Mutating a minibinder against a bacterial MerR family regulator

The target is a bacterial MerR family DNA-binding transcriptional regulator, possibly a single domain of it: MSADKKEHFGISDLSKEFGITARTLRHYEDEGLLKPERRGSQRLYTAGDRVRLILILRGRAVGFSIPEIKEIITLYNQPTGVQAQRKLLLEKVETRRKLLLEKMSDLKHMLGELDALEKRVKNDAPSRKGTNRKRAPKRR

The starting binder is a 67-residue minibinder: MEKIKVSDEKDAFMGLFYFMNPPAGSSEERYEKLKNNKEPTVEELREVFGPFLTEDEFDSLIEFLKE

Nobody has measured binding here; every structure and effect described is a computed prediction.

1. Problem: Does asparagine in place of the binder's Ala12 tend to improve or spoil predicted binding? Solution: It seems to do neither. Both side chains, in the first helix, only graze the target's Tyr76, and the new amide finds no hydrogen-bond partner there. The starting design remains the current lead.

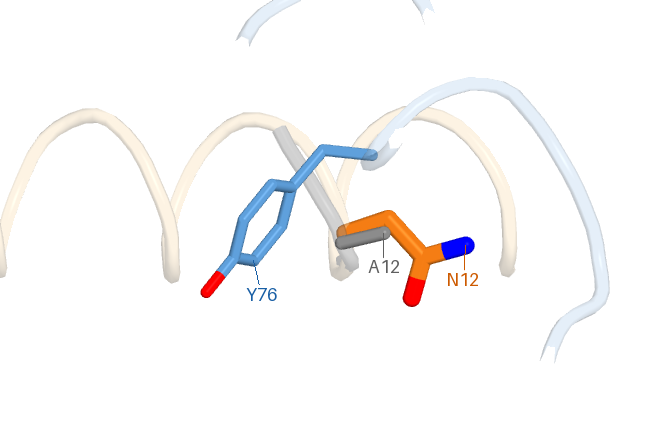
Asparagine in place of Ala12 near the target's Tyr76, with the old side chain gray, the new one orange and target residues blue. Only one of the repeated predictions is pictured each time, with dashes for its possible hydrogen bonds; some don't hold up in repeat predictions, and the text doesn't count them.

2. Problem: Should I prioritize a mutant with methionine in place of both Phe19 and Glu67? Solution: No, predicted binding falls. Met19 rests against the target's Leu89 as the ring did, while position 67, at the chain's end, stays peripheral. Ser60 gains packing against the target's Arg50. These contacts do not explain the decline, and both mutations are dropped.

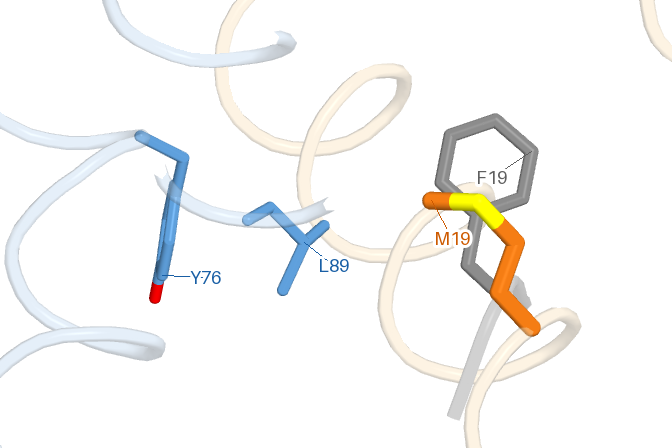
Methionine in place of Phe19, with the target's Tyr76 and Leu89.

3. Problem: What would you expect methionine in place of Phe13 and asparagine in place of Leu61 to do to binding? Solution: Probably weaken it greatly. Phe13 lies against the target's Val51 and Leu55, and Leu61, in the fourth helix, also meets Val51. The mutant cannot be placed reliably on the target. Losing a ring and adding a polar amide may both disturb this hydrophobic patch. Neither is kept.

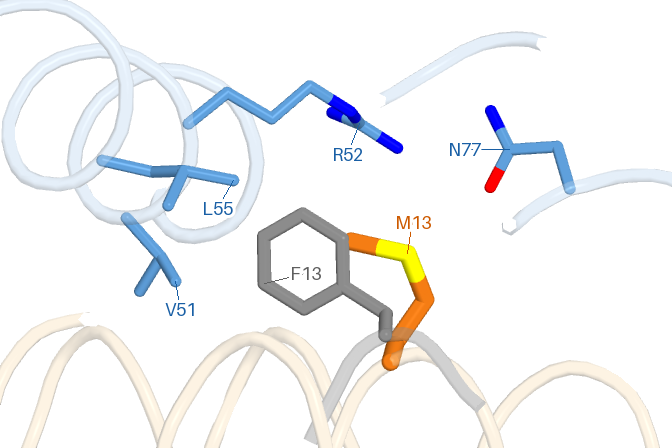
Methionine in place of Phe13, laid onto the earlier design's pose, with the target's Val51, Arg52 and Leu55.

4. Problem: With alanine in place of Ser60, does the modelled binder hold on as well as before? Solution: No, far less well. Ser60 sits against the target's Ala47 and hydrogen-bonds to its Arg50; the mutant has no dependable bound arrangement. Alanine lacks only the hydroxyl, which suggests that this bond helps anchor the fourth helix. Serine stays.

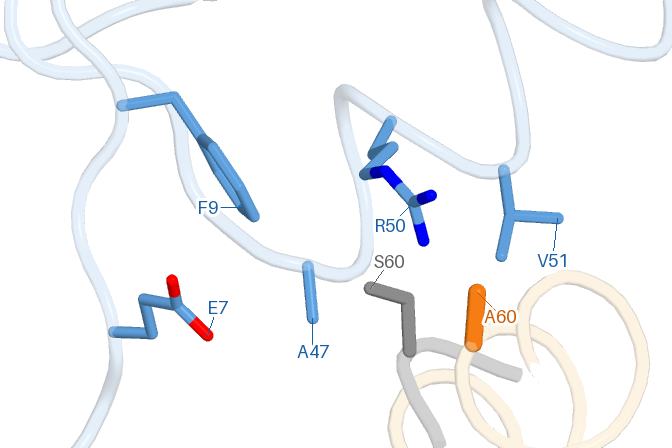
Alanine in place of Ser60, with the target's Ala47, Arg50 and Val51.

5. Problem: Do arginine in place of Gly15 and serine in place of Asp56 improve or spoil predicted binding? Solution: They improve it. Glycine makes no lasting contact, whereas the long Arg15 reaches the target's Gln85 with a hydrogen bond. Ser56 keeps the backbone hydrogen bond to the target's Arg50 and adds another to that residue. Either mutation could be responsible, and the pair becomes the current lead.

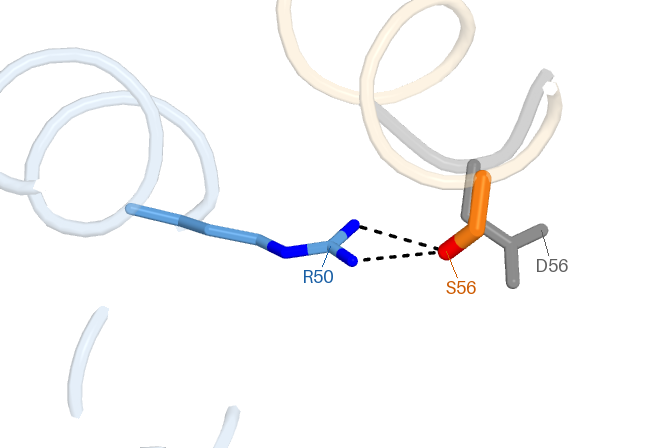
Serine in place of Asp56, with the target's Arg50.

6. Problem: Is tryptophan in place of Leu16, with tyrosine in place of Phe17, worth prioritizing? Solution: No, predicted binding drops sharply. Leu16 nestles among the target's Leu55, Ile72, Ile73 and Tyr76; tryptophan gives up Leu55 and Ile73 and reaches Leu89. Tyr17 keeps the target's Val51 and Ile54 but also loses Leu55, and Arg15 loses its bond to Gln85. The larger side chains may keep the helix from seating closely. The current lead stands.

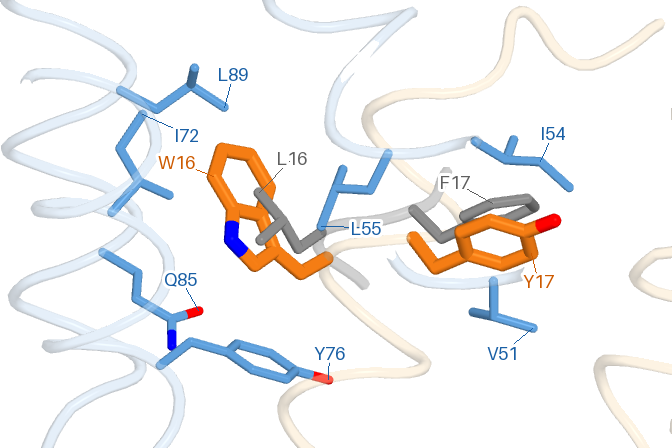
Tryptophan in place of Leu16 and tyrosine in place of Phe17, with the target's Val51, Ile54, Leu55, Ile72, Tyr76 and Leu89.

7. Problem: What should I expect from valine in place of Ile4, glutamate in place of Phe17 and glutamine in place of Glu57? Solution: Probably much weaker binding. Position 4 stays clear of the target. Gln57 turns a like-charge encounter with the target's Glu17 into a hydrogen bond. The binder's new Glu17 forms a salt bridge with the target's Arg58 but abandons Val51, Ile54 and Leu55, and Arg15 again loses Gln85. The lost hydrophobic packing is the likeliest cause. None of the mutations is carried forward.

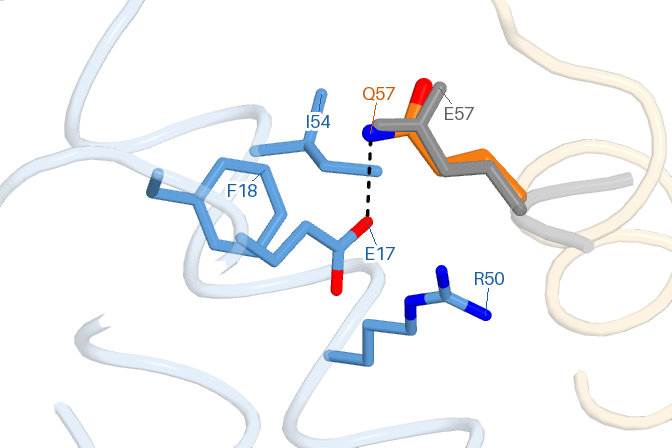
Glutamine in place of Glu57, with the target's Glu17, Arg50 and Ile54.

8. Problem: Is the predicted grip as good with threonine in place of Phe13? Solution: No, it is much poorer. The ring covers the target's Val51, Arg52 and Leu55, while the short, polar threonine only skims Val51, Leu55 and Asn77. Ser60 gains packing on the target's Arg50, evidently too little to compensate. As the sole mutation, this points to a need for hydrophobic bulk, and Phe13 stays.

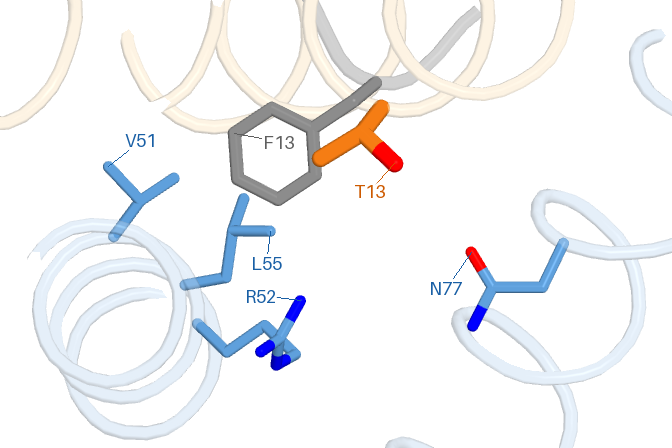
Threonine in place of Phe13, with the target's Val51, Arg52, Leu55 and Asn77.

9. Problem: Does asparagine in place of Ala12 improve or spoil predicted binding in the current lead? Solution: It improves it. Ala12 now rests against the target's Tyr76, and asparagine keeps that contact while hydrogen-bonding to the tyrosine's backbone. The same mutation was neutral in the starting design, so Arg15 and Ser56 may have brought this position within reach. The mutant becomes the current lead.

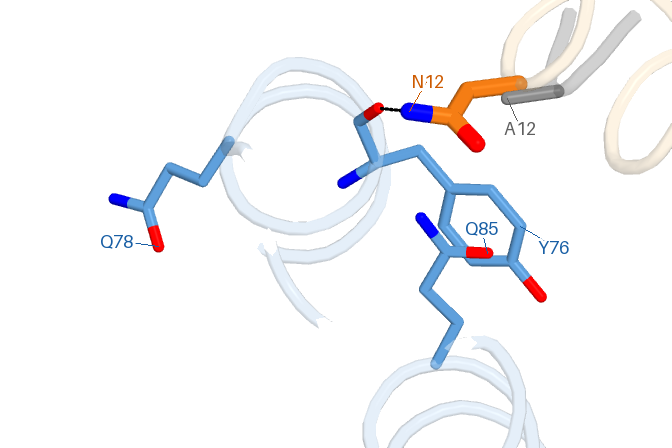
Asparagine in place of Ala12, with the target's Tyr76, Gln78 and Gln85.

10. Problem: Should methionine in place of both Phe13 and Leu53 be a priority? Solution: No, predicted binding falls a long way. Met13 keeps the target's Leu55 but trades Val51 and Arg52 for Tyr76. Loop position 53 shifts from brushing the target's Ile54 to brushing Arg58. Ser60 gains packing on the target's Arg50, but Asn12 loses its hydrogen bond and Glu63 leaves the target's Lys6. Losing the ring is the probable cause, though it is not isolated here. Both mutations are discarded.

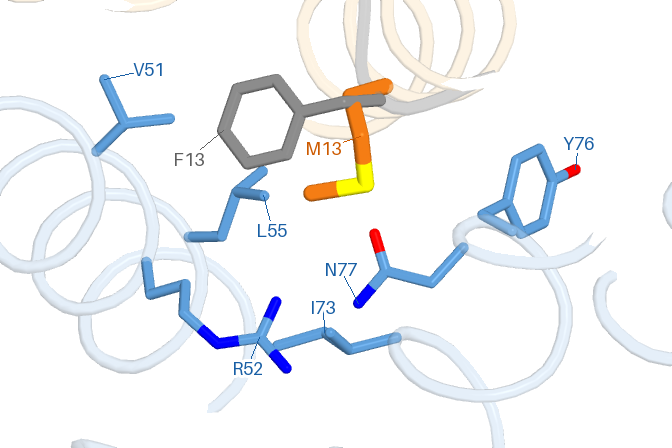
Methionine in place of Phe13, with the target's Val51, Arg52, Leu55 and Tyr76.

11. Problem: How would you expect tyrosine in place of Arg15 and tryptophan in place of Glu67 to affect binding? Solution: They probably weaken it considerably. Tyr15 leans on the target's Arg86 instead of bonding to Gln85, and Trp67 loses even glutamate's faint contact with the target's Gly48. Asn12, Phe17 and Phe19 lose their respective links to the target's Tyr76 backbone, Leu55 and Leu89, suggesting that the first helix shifts. The current lead is unchanged.

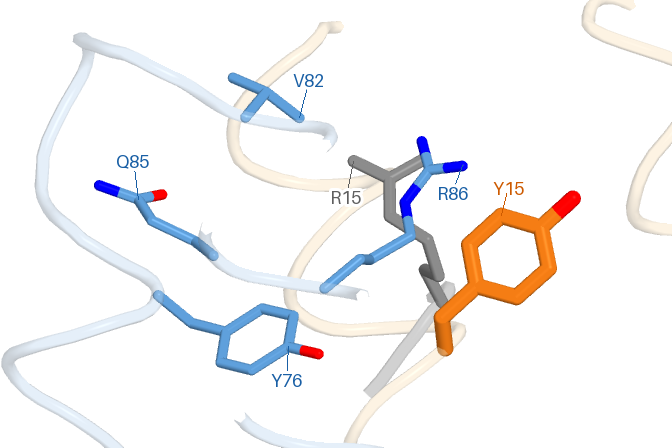
Tyrosine in place of Arg15, with the target's Tyr76, Gln85 and Arg86.

12. Problem: Does the modelled binder still hold on with leucine in place of Phe19, threonine in place of Ala24 and glutamine in place of Glu57? Solution: Yes, and even better. Gln57 keeps its packing on the target's Arg50 and Ile54 and replaces repulsion from the target's Glu17 with a hydrogen bond. Leu19 only brushes the target's Tyr76 and Leu89, and loop position 24 stays out of contact. Arg15 gains packing on Tyr76, and a backbone hydrogen bond between Met20 and the target's Arg58 replaces the bond from Asn21. Charge relief is a plausible but unisolated cause. All three mutations enter the current lead.

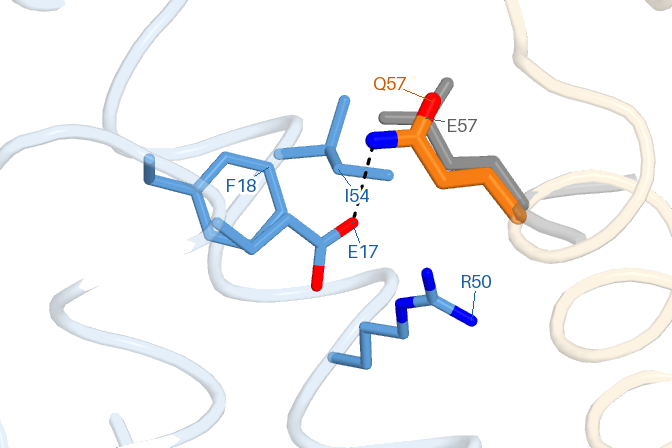
Glutamine in place of Glu57, with the target's Glu17, Arg50 and Ile54.

13. Problem: Does valine in place of Ile4 help or harm predicted binding? Solution: Apparently neither. Both side chains sit in a loop without steady contact with the target, so a slightly smaller one presumably matters little. Ile4 stays.

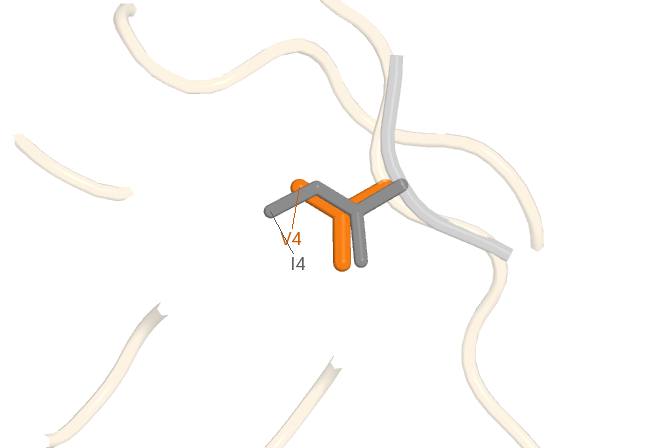
Valine in place of Ile4, with no target residue close enough to draw.

14. Problem: Should I prioritize tyrosine in place of Arg15, valine in place of Leu19 and arginine in place of Ser60? Solution: No, predicted binding falls steeply. The mutant has no trustworthy placement, so its contacts are unknown. It removes the arginine that meets the target's Tyr76, Val82 and Gln85, shortens the lightly engaged Leu19, and puts a long, positive side chain where serine bonded to the target's Arg50. Crowding and repulsion there could contribute. The current lead stands.

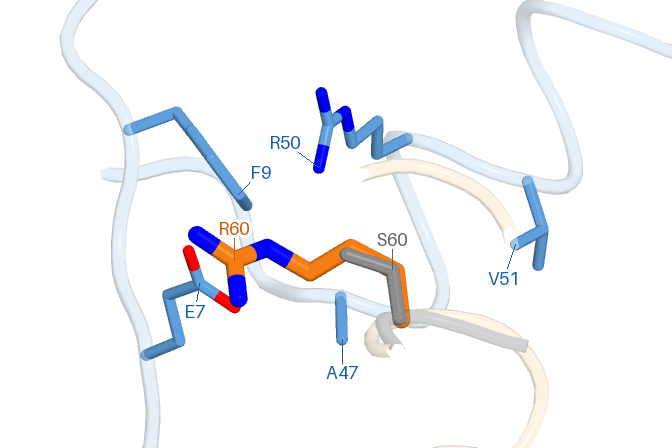
Arginine in place of Ser60, laid onto the earlier design's pose, with the target's Ala47 and Arg50.

15. Problem: What would phenylalanine in place of Leu16, glutamine in place of Ser60 and serine in place of Leu61 be expected to do? Solution: Probably weaken binding severely. No convincing complex emerges. Leu16's hydrophobic site receives a bulkier ring, Ser60's spot by the target's Ala47 and Arg50 receives a longer side chain, and serine is probably too small and polar to cover the target's Val51. Any of these could matter, and none is kept.

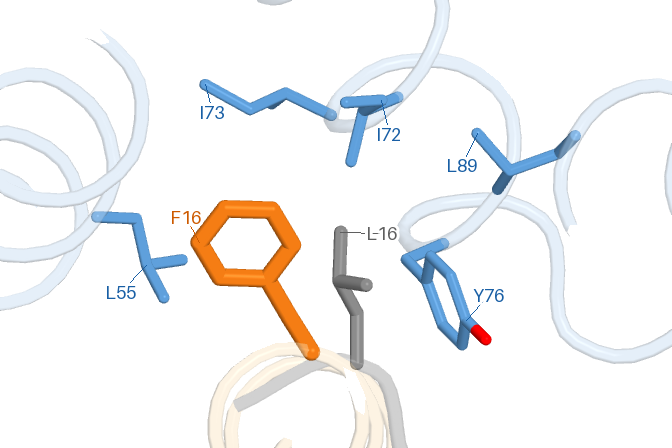
Phenylalanine in place of Leu16, with the target's Leu55, Ile72, Ile73 and Tyr76.

16. Problem: Is the predicted hold maintained with phenylalanine in place of Leu16 and glutamate in place of both Ser56 and Gln57? Solution: No, it is far weaker. Phe16 loses the target's Ile73. Glu56 forms a salt bridge with the target's Arg50, but both glutamates lie near its negatively charged Glu17. Asn12 and Arg15 lose contacts with the target's Tyr76, and Met20 loses its hydrogen bond to Arg58. Phe17 regains the target's Val51, and Asn21 and Phe52 bond to Arg58, but repulsion and poorer fit may outweigh these gains. The mutations are dropped.

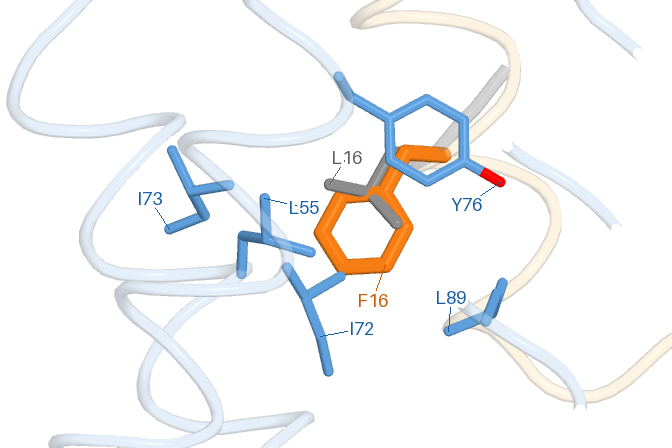
Phenylalanine in place of Leu16, with the target's Leu55, Ile72, Ile73 and Tyr76.

The best design overall is mutant 12, carrying Asn12, Arg15, Leu19, Thr24, Ser56 and Gln57. Its interface is confidently modelled, and it is predicted to bind far better than the starting design: MEKIKVSDEKDNFMRLFYLMNPPTGSSEERYEKLKNNKEPTVEELREVFGPFLTESQFDSLIEFLKE

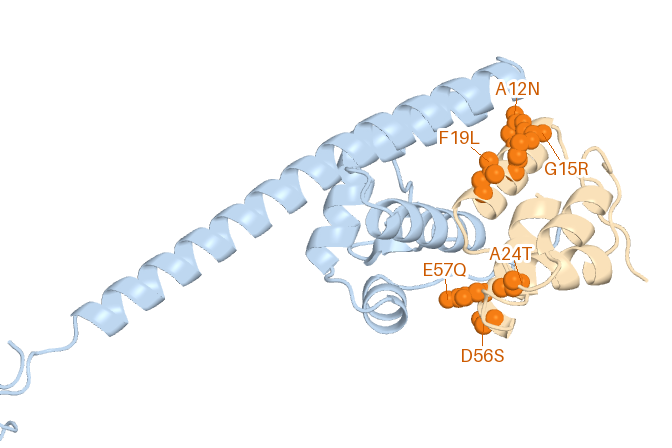
The final complex, with the target pale blue, the binder pale orange and side chains that differ from the start as orange spheres.

The predictions favor a hydrophobic core of binder residues Phe13, Leu16, Phe17, Met20, Leu61 and Phe64, covering the target's Val51, Ile54, Leu55, Phe64, Ile72 and Ile73. They favor keeping phenylalanine at 13 and 17 and leucine at 16 and 61, although only Phe13 is tested alone. Around that core, they favor hydrogen-bonding side chains: Asn12 for the target's Tyr76 backbone, Arg15 for its Gln85, small serines at 56 and 60 for its Arg50, and a neutral Gln57 for its Glu17.

They argue against shrinking Phe13 or removing Ser60's hydroxyl. Less directly, they disfavor polar residues in the core, aromatic rings at 15 or 16, long side chains at 60, and negative charge near the target's Glu17.